The starting design was an antibody Fv modelled against a largely helical face of a STAS/SEC14 domain-containing protein from Marinovum.

Target sequence: MRYKFDVDHDRGLFLLRLDGRIGAQDMADLFQELAASPDRKPDQNVFCDLTGLERADLSFTQVMSLTRSRTGFYEQAKEVRVAILAPNDIGFGTARMYLALMQGFDGITADVFRDRAEAARFLAVAPETLRVP

Starting design: VH: EVKLQESGAELVKPGASVKLSCKASGYTFTNYLMDWVKQRPGQGLEWIGNIFPRIGYTNYNEKFKNKATLTVDTSSSTAYMQLSSLTSDDSAVYYCARIPVGGPRKKEEWSDFWGQGTSVTVSS VL: DIVMTQSQKFMSTSVGDRVSITCKASQNVIGAVSWYQQKPGKSPKPLIYWASNRQTGVPDRFTGSRSGTDFTLTISNVQSEDLADYFCEQEGDDPLTFGAGTKLELK

Predicted complex (target, then binder):
């Protein structure tokens, strides 16, 4: 399984982990699954863990196209924080592309962190909360 | 009101260069990709490449990588495409198109918008 | 490069009819397909993005759908102003590529 997610309903937190080799189809499959999930809400804060990511095969075109497919969802966000944990350089560039695209959404503040404790502070939660089973 | 004003028609000699402009207004220039597309008479559309003005990131169709150069001037909200070493195969209409990549606030701001096109004719 | 094939170059129809224009991708494009309308001397008008989402201001008689690598633009209750060329485009991989177009004509 190249991705796994869960929702912490008590904290309004969507938790996502990407592992191994991730390409455009993996992300499209994820977004299709999330669109069908009643638990994913646009007002949830987001934690995305790239610690286990070994390779990101995503071009800017693919990141843009995938993000565009989600515009209606992102537009509904109000005061949402997105923290991406990228402890190493793998996936860091892809995360930076995603951040550049998110800057257009007024209700979203997104950033990339190398340290779990910093991501937790950004999301105003304890670090042990940032677990994707 | 969203507008893309493309530069006027060009008649140029083989081997020359031309720089086309696409001046944007009515929206936040840095929140959208600017695509460039070629259309020859009686033929389909060919994607040349795009630029994201917020960070200056460019992406080119390999076919055009040594033909076209994409730039922006964010202070004037203008995108540019320079075509070099022109041949008769470069005779076409060239479009700029605004593609949403951010979260526009109104539904109208979610749509693509295309310029009117610039005709380039390369004649010997 | 991903080839987008529109196998019908021309389609004849009558006002009030339902017509479907097809486009087949040579490989998976993750659903990232747009449809455009173009009239002579005019720039392309965006109709559909991501296979089925209508662009702002596009009448609801235009619908887009997908089955695997087959993409369809359906026009219900065709109007005389719908007579144009229709192109698909894939945005799922570099370079972005267009279909050759289908011209919709009155009988």
């Amino acid at each position: 399984m190249r991705y796994k997610f869960d929702v912490d309903h008590d904290r309004g937190l969507f938790l996502l982990r990407l592992d191994g080799r991730i390409g455009a189809q993996d992300m499209a499959d994820l977004f299709q699954e999330l669109a069908a999930s009643p638990d994913r809400k646009p007002d949830q804060n987001v934690f995305c863990d790239l610690t286990g990511l070994e390779r990101a095969d995503l071009s800017f075109t693919q990141v843009m196209s995938l993000t565009r497919s989600r515009t209606g969802f992102y537009e509904q966000a109000k005061e949402v924080r997105v923290a991406i944990l990228a402890p190493n350089d793998i996936g860091f560039g892809t995360a930076r592309m995603y951040l550049a695209l998110m800057q257009g959404f007024d209700g979203i503040t997104a950033d990339v962190f190398r340290d779990r404790a910093e991501a937790a502070r950004f999301l105003a939660v304890a670090p042990e909360t940032l677990r994707v089973p | 009101e969203v507008k893309l004003q493309e530069s006027g028609a060009e008649l140029v000699k083989p081997g020359a260069s031309v720089k086309l402009s696409c001046k944007a207004s009515g929206y936040t220039f840095t929140n959208y990709l600017m695509d460039w597309v070629k259309q020859r008479p009686g033929q389909g559309l060919e994607w040349i490449g795009n630029i994201f003005p917020r960070i200056g990131y460019t992406n080119y169709n390999e076919k055009f990588k040594n033909k076209a150069t994409l730039t922006v001037d964010t202070s004037s909200s203008t995108a540019y495409m320079q075509l070099s070493s022109l041949t008769s195969d470069d005779s076409a209409v060239y479009y700029c198109a605004r593609i949403p990549v951010g979260g526009p606030r109104k539904k109208e701001e979610w749509s693509d918008f295309w310029g009117q096109g610039t005709s380039v004719t390369v004649s010997s | 490069d991903i080839v987008m094939t529109q196998s019908q170059k021309f389609m004849s129809t009558s006002v009030g009819d339902r017509v479907s224009i097809t486009c087949k991708a040579s490989q998976n494009v993750i659903g990232a397909v747009s449809w455009y309308q173009q009239k002579p001397g005019k720039s392309p008008k965006p109709l559909i993005y991501w296979a089925s989402n209508r662009q702002t201001g596009v009448p609801d008689r235009f619908t887009g759908s997908r089955s695997g690598t087959d993409f369809t633009l359906t026009i219900s209750n065709v109007q005389s102003e719908d007579l144009a060329d229709y192109f698909c485009e894939q945005e799922g991989d570099d370079p972005l590529t267009f279909g050759a177009g289908t011209k919709l004509e009155l009988k």

All structures and binding outcomes described here were computed predictions, not measurements. HC and LC mark the antibody's heavy and light chains, each numbered sequentially.

The HC loops covered a hydrophobic patch formed by target Phe60, Met64 and Leu101, while the LC lay against target Gln25, Gln62 and Ser65. HC Asp112, LC Tyr49 and LC Glu91 converged on target Arg68. Each mutant was built from the incumbent, the best design up to that point.

HC L33T + G102R + D112E altered a leucine against target Phe60 and Met64, a glycine grazing target Phe105, and the aspartate paired with target Arg68. Due to these mutations, the predicted interaction was undermined. HC Arg102 formed a salt bridge with target Glu75, but those to target Arg68 and Asp106 were lost, which probably outweighed the gain.

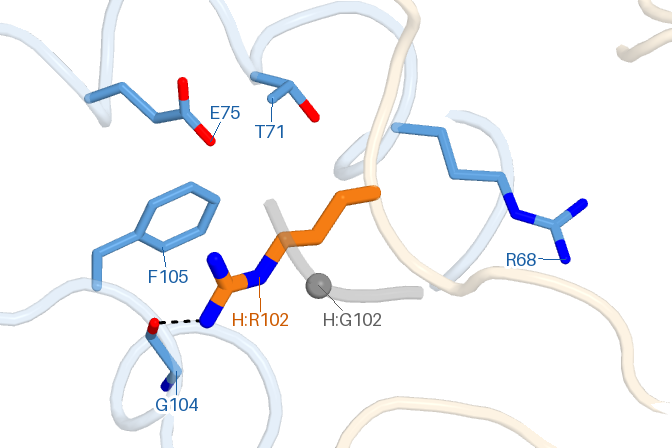
HC G102R near target Arg68, Glu75 and Phe105, with the old binder overlaid on the new pose (old side chain gray, new orange, target blue). Throughout, dashed lines are the polar contacts of just the one model drawn; the description keeps to bonds found in a majority of the models.

HC F52L with LC I30D + D93S replaced a phenylalanine against target Phe60, Ala100 and Leu101, an isoleucine against target Ala24, Gln25 and Leu66, and an aspartate near target Gln62. Under these mutations, predicted binding was far worse. No reliable pose emerged, possibly because both chains gave up hydrophobic packing.

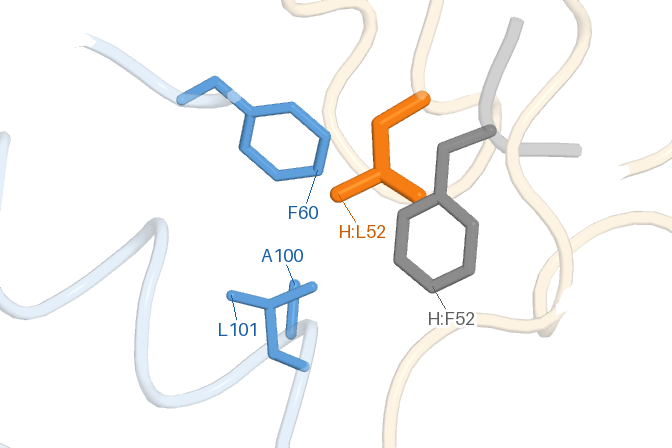
HC F52L with target Phe60, Ala100 and Leu101.

HC L33R + Y57K changed two residues contacting target Phe60, with the leucine also reaching target Met64. Against the incumbent, this mutant won on predicted affinity and replaced it. HC Arg33 kept target Met64, HC Lys57 and Ile55 both met target Phe60, and HC Asn59 lost its hydrogen bond to target Thr61. The aliphatic stems of the new residues may have preserved packing, although the contacts did not clearly explain the gain.

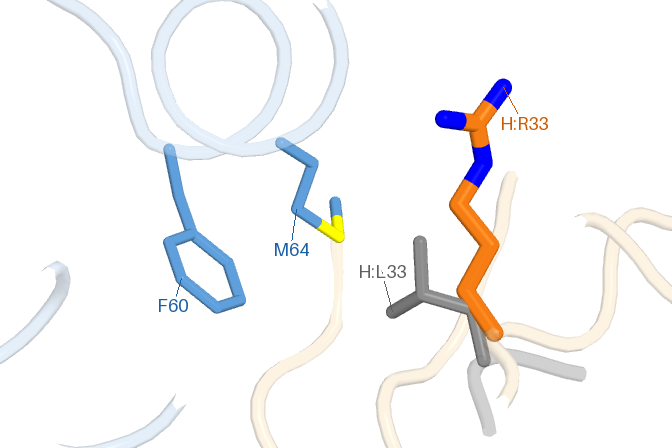
HC L33R with target Phe60 and Met64.

HC R105K + D112G with LC E91D affected an arginine near target Glu75, the aspartate bridging to target Arg68, and a glutamate now only brushing target Ser65 and Arg68. With these mutations, predicted binding went down sharply. The complex could not be modelled with confidence, and removal of the salt bridge was a plausible cause.

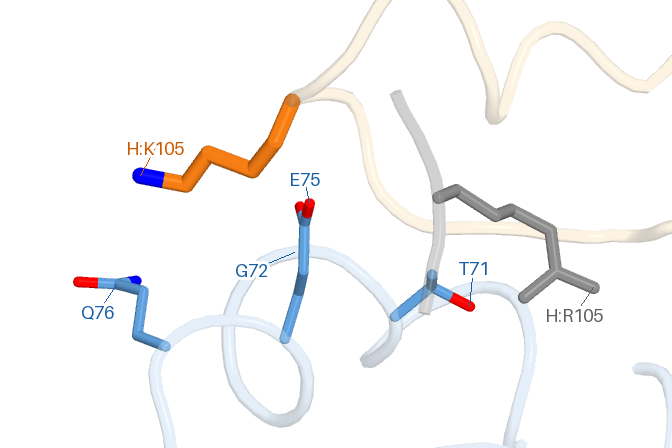
HC R105K overlaid on the earlier pose, near target Thr71 and Glu75.

HC R33L + V101N + G103N reverted the arginine on target Met64, and replaced a valine on target Met64 and Leu101 and a glycine skimming target Gly104. Judged against the incumbent, the combination conferred greatly diminished predicted binding. No dependable pose remained, perhaps because polar asparagine suited the hydrophobic patch poorly.

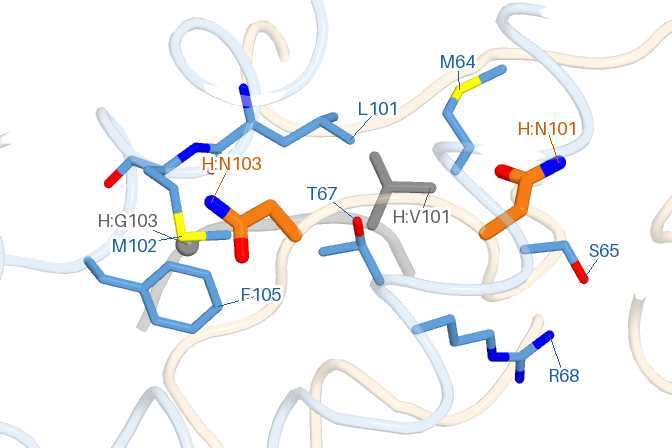
HC V101N + G103N overlaid on the earlier pose, near target Met64, Leu101 and Phe105.

HC P100L replaced a proline resting against target Arg68. Due to this mutation alone, the modelled interaction was severely undermined. The antibody's placement became uncertain, suggesting that proline shaped CDR-H3 or that leucine did not fit.

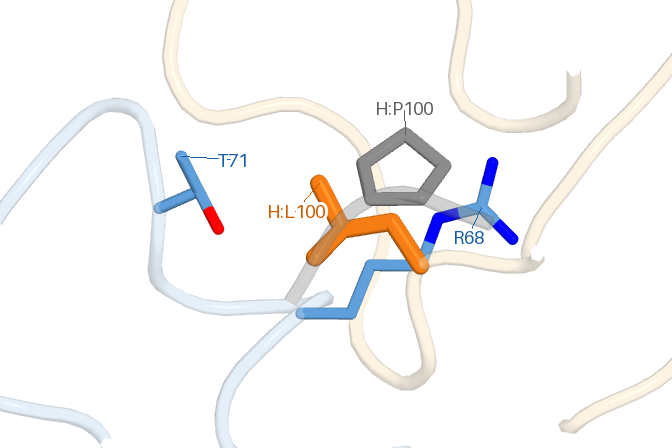
HC P100L overlaid on the earlier pose, near target Arg68 and Thr71.

LC Y49P replaced a framework tyrosine that also lay against target Arg68. Under this mutation, predicted binding was much worse, with no reliable pose. Proline lacks both the aromatic ring and a backbone NH, so packing and local structure may both have suffered.

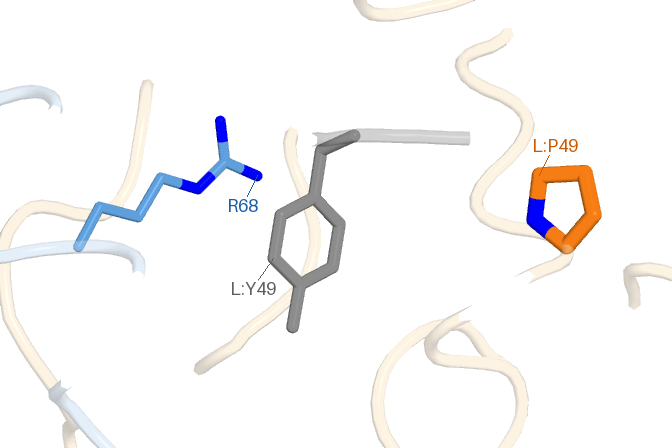
LC Y49P overlaid on the earlier pose, beside target Arg68.

HC F52K + G102V changed the phenylalanine on target Phe60 and Leu101 and a glycine close to target Leu101 and Phe105. Against the incumbent, the mutant lost heavily on predicted affinity and could not be placed confidently. As with HC F52L, loss of the ring was a possible cause, though neither mutation was tested alone.

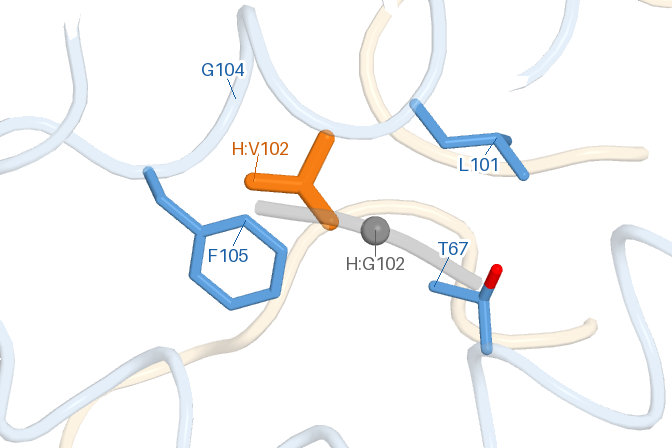
HC G102V overlaid on the earlier pose, near target Leu101 and Phe105.

HC P104G with LC E91N + G92L altered a proline grazing target Glu75 and Phe105, the glutamate near target Ser65 and Arg68, and a glycine whose backbone hydrogen-bonded to target Gln62. Predicted binding went up, and the mutant became the incumbent. Backbone hydrogen bonds joined HC Gly104 to target Glu75 and LC Asn91 to target Ser65, while LC Leu92 packed against target Gln62. Together these probably outweighed the lost contact between LC Ile30 and target Leu66.

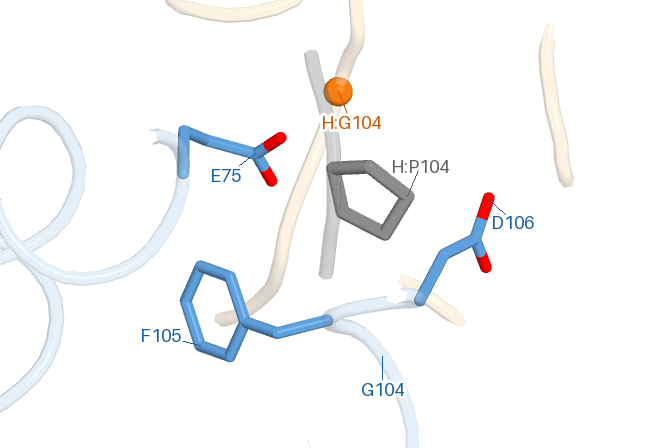
HC P104G with target Glu75, Phe105 and Asp106.

LC W50S + D93E replaced a tryptophan spanning target Ser65, Leu66 and Ser69 and an aspartate now hydrogen-bonded to target Gln62. Judged against the incumbent, the pair conferred diminished predicted binding. LC Glu93 kept the hydrogen bond, but LC Ser50 reached only target Ser69, pointing to lost aromatic coverage as the likelier cause.

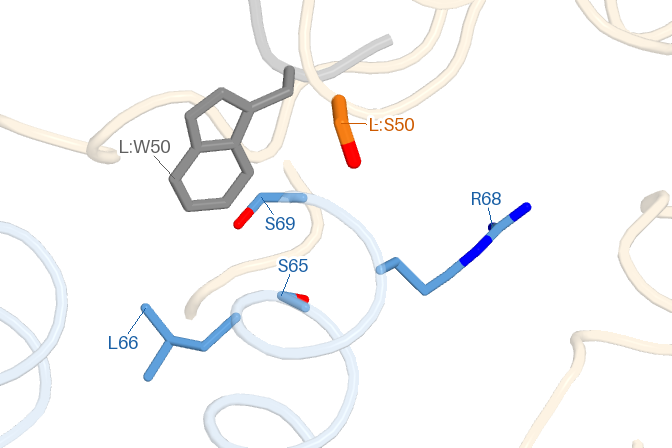
LC W50S with target Ser65, Leu66 and Ser69.

HC R54G with LC Y49K + D93S changed an arginine that hydrogen-bonded to the target Ala100 backbone and touched target Gln103, along with partners of target Arg68 and Gln62. Due to these mutations, the predicted interaction was badly undermined, leaving no trustworthy pose. Lost hydrogen bonds and a positive charge beside target Arg68 could each have contributed.

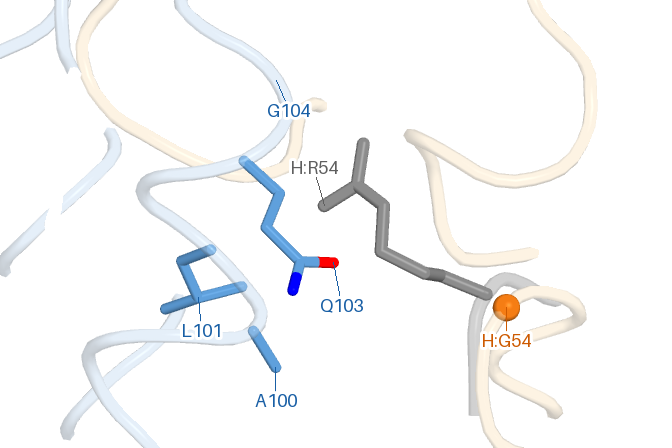
HC R54G overlaid on the earlier pose, near target Ala100 and Gln103.

HC G104F with LC L96D replaced the glycine bonded to target Glu75 and a leucine brushing target Thr61. Under this pair, predicted binding was far worse. HC Phe104 reached target Tyr74, Phe105 and Ile108, but the glycine's hydrogen bond and the salt bridge from HC Arg105 to target Asp106 disappeared, and LC Asp96 found no steady target partner. A displaced loop or an unpaired charge may have been responsible.

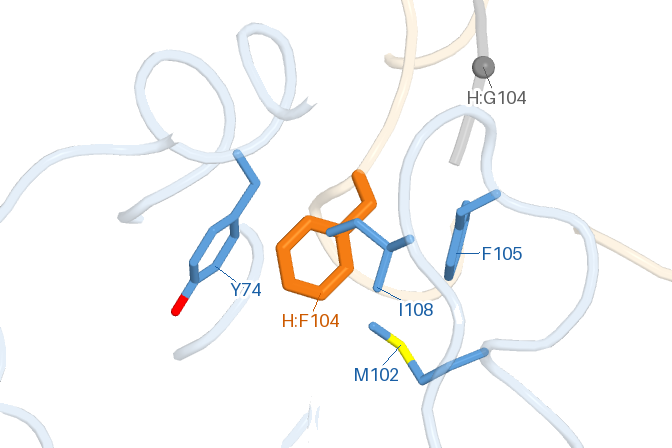
HC G104F near target Tyr74, Phe105 and Ile108, with the old binder overlaid on the new pose.

HC N59I replaced an asparagine in marginal contact with target Thr61 and Met64. Against the incumbent, the mutant won on predicted affinity and was carried forward. HC Ile59 packed against target Phe60, although HC Ile55 left target Ala100. Exchanging an underused polar group for a hydrophobic one probably improved burial of the target's ring.

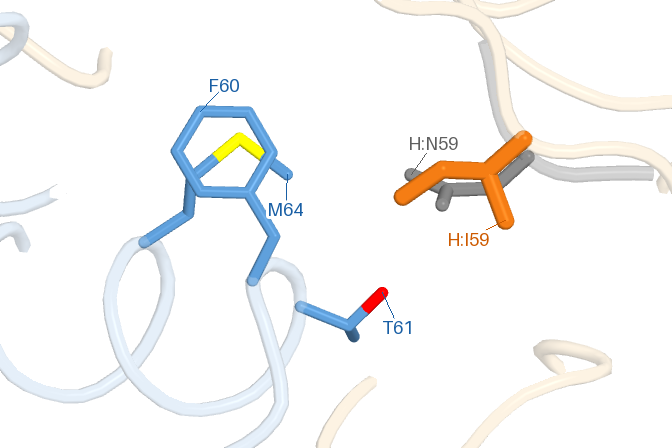
HC N59I with target Phe60, Thr61 and Met64.

HC S111R with LC Q55E changed two residues at the fringe of target Arg68. With this pair, predicted binding went down. LC Glu55 gained a salt bridge to target Arg68, but HC Trp110 lost its backbone hydrogen bond to that residue, and HC Arg111 made no lasting target contact. The added charges may have disturbed an already well-satisfied site.

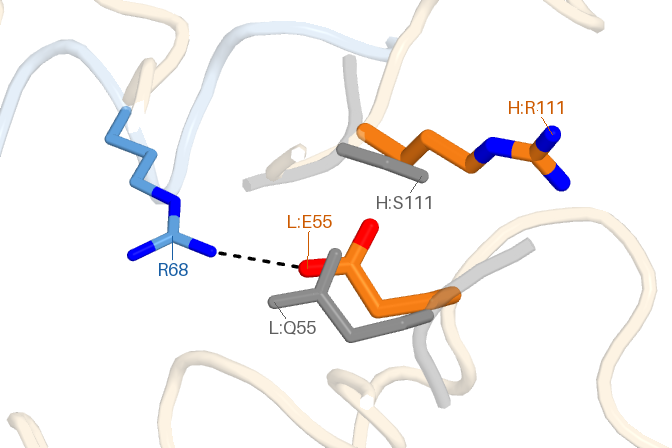
HC S111R and LC Q55E with target Arg68.

HC S111Q with LC L92G replaced the same serine near target Arg68 and reverted the leucine on target Gln62. Judged against the incumbent, the pair conferred diminished predicted binding. HC Gln111 did not engage the target, and LC Gly92 regained its backbone hydrogen bond to target Gln62 while LC Asp93 lost its own. Either reduced packing there or a preference for a small residue at HC 111 could account for the decline.

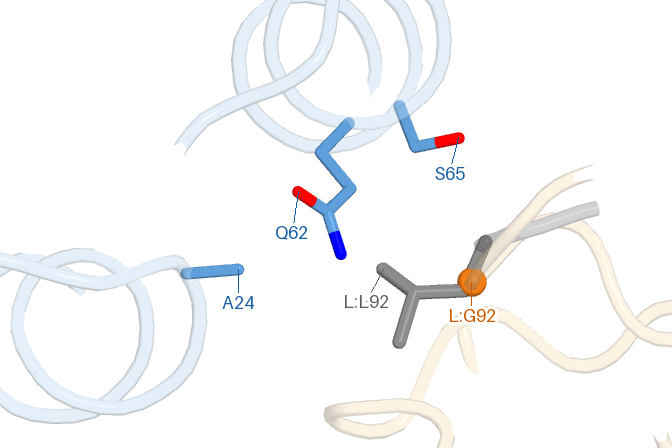
LC L92G with target Ala24, Gln62 and Ser65.

The best design overall carried HC L33R + Y57K + N59I + P104G and LC E91N + G92L. It was predicted to bind far better than the starting design, with a confidently modelled interface.

Final design: VH: EVKLQESGAELVKPGASVKLSCKASGYTFTNYRMDWVKQRPGQGLEWIGNIFPRIGKTIYNEKFKNKATLTVDTSSSTAYMQLSSLTSDDSAVYYCARIPVGGGRKKEEWSDFWGQGTSVTVSS VL: DIVMTQSQKFMSTSVGDRVSITCKASQNVIGAVSWYQQKPGKSPKPLIYWASNRQTGVPDRFTGSRSGTDFTLTISNVQSEDLADYFCEQNLDDPLTFGAGTKLELK

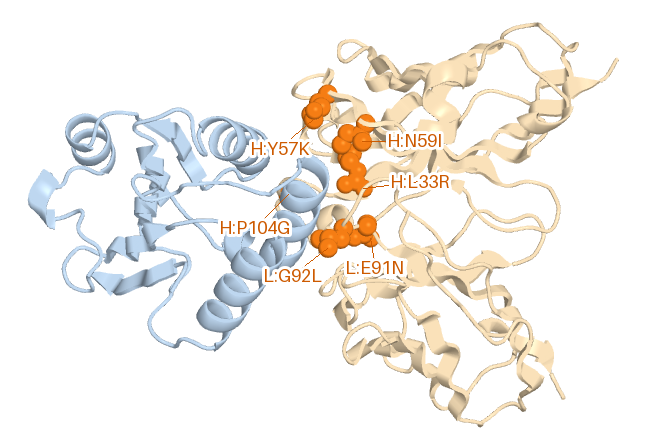
The final complex, with the target pale blue, the binder pale orange and side chains differing from the start as orange spheres.

The predictions favored nonpolar coverage of target Phe60, Met64 and Leu101, supplied by aromatic HC Phe52, aliphatic HC Ile55, Ile59 and Val101, and probably the long stems of HC Arg33 and Lys57. Only HC N59I was isolated as a gain. Target Arg68 was best served by acidic HC Asp112, the HC Trp110 backbone, and the rings of HC Pro100 and LC Tyr49, where single mutations were very costly. Around these sites, the favored design placed bulky LC Ile30, Trp50 and Leu92 against the target's helices, HC Arg54 against the target Ala100 backbone, HC Arg105 against target Asp106, and LC Asp93 and Asp94 against target Gln62 and Thr61.

Although mostly tested in combination, the changes to avoid appeared to be enlarging the glycines at HC 102–104 or HC Ser111, removing the aromatic rings at HC 52 or LC 50, and replacing HC Asp112. New salt bridges or packing did not improve predicted binding in mutants that also lost established bonds to target Arg68 or Asp106.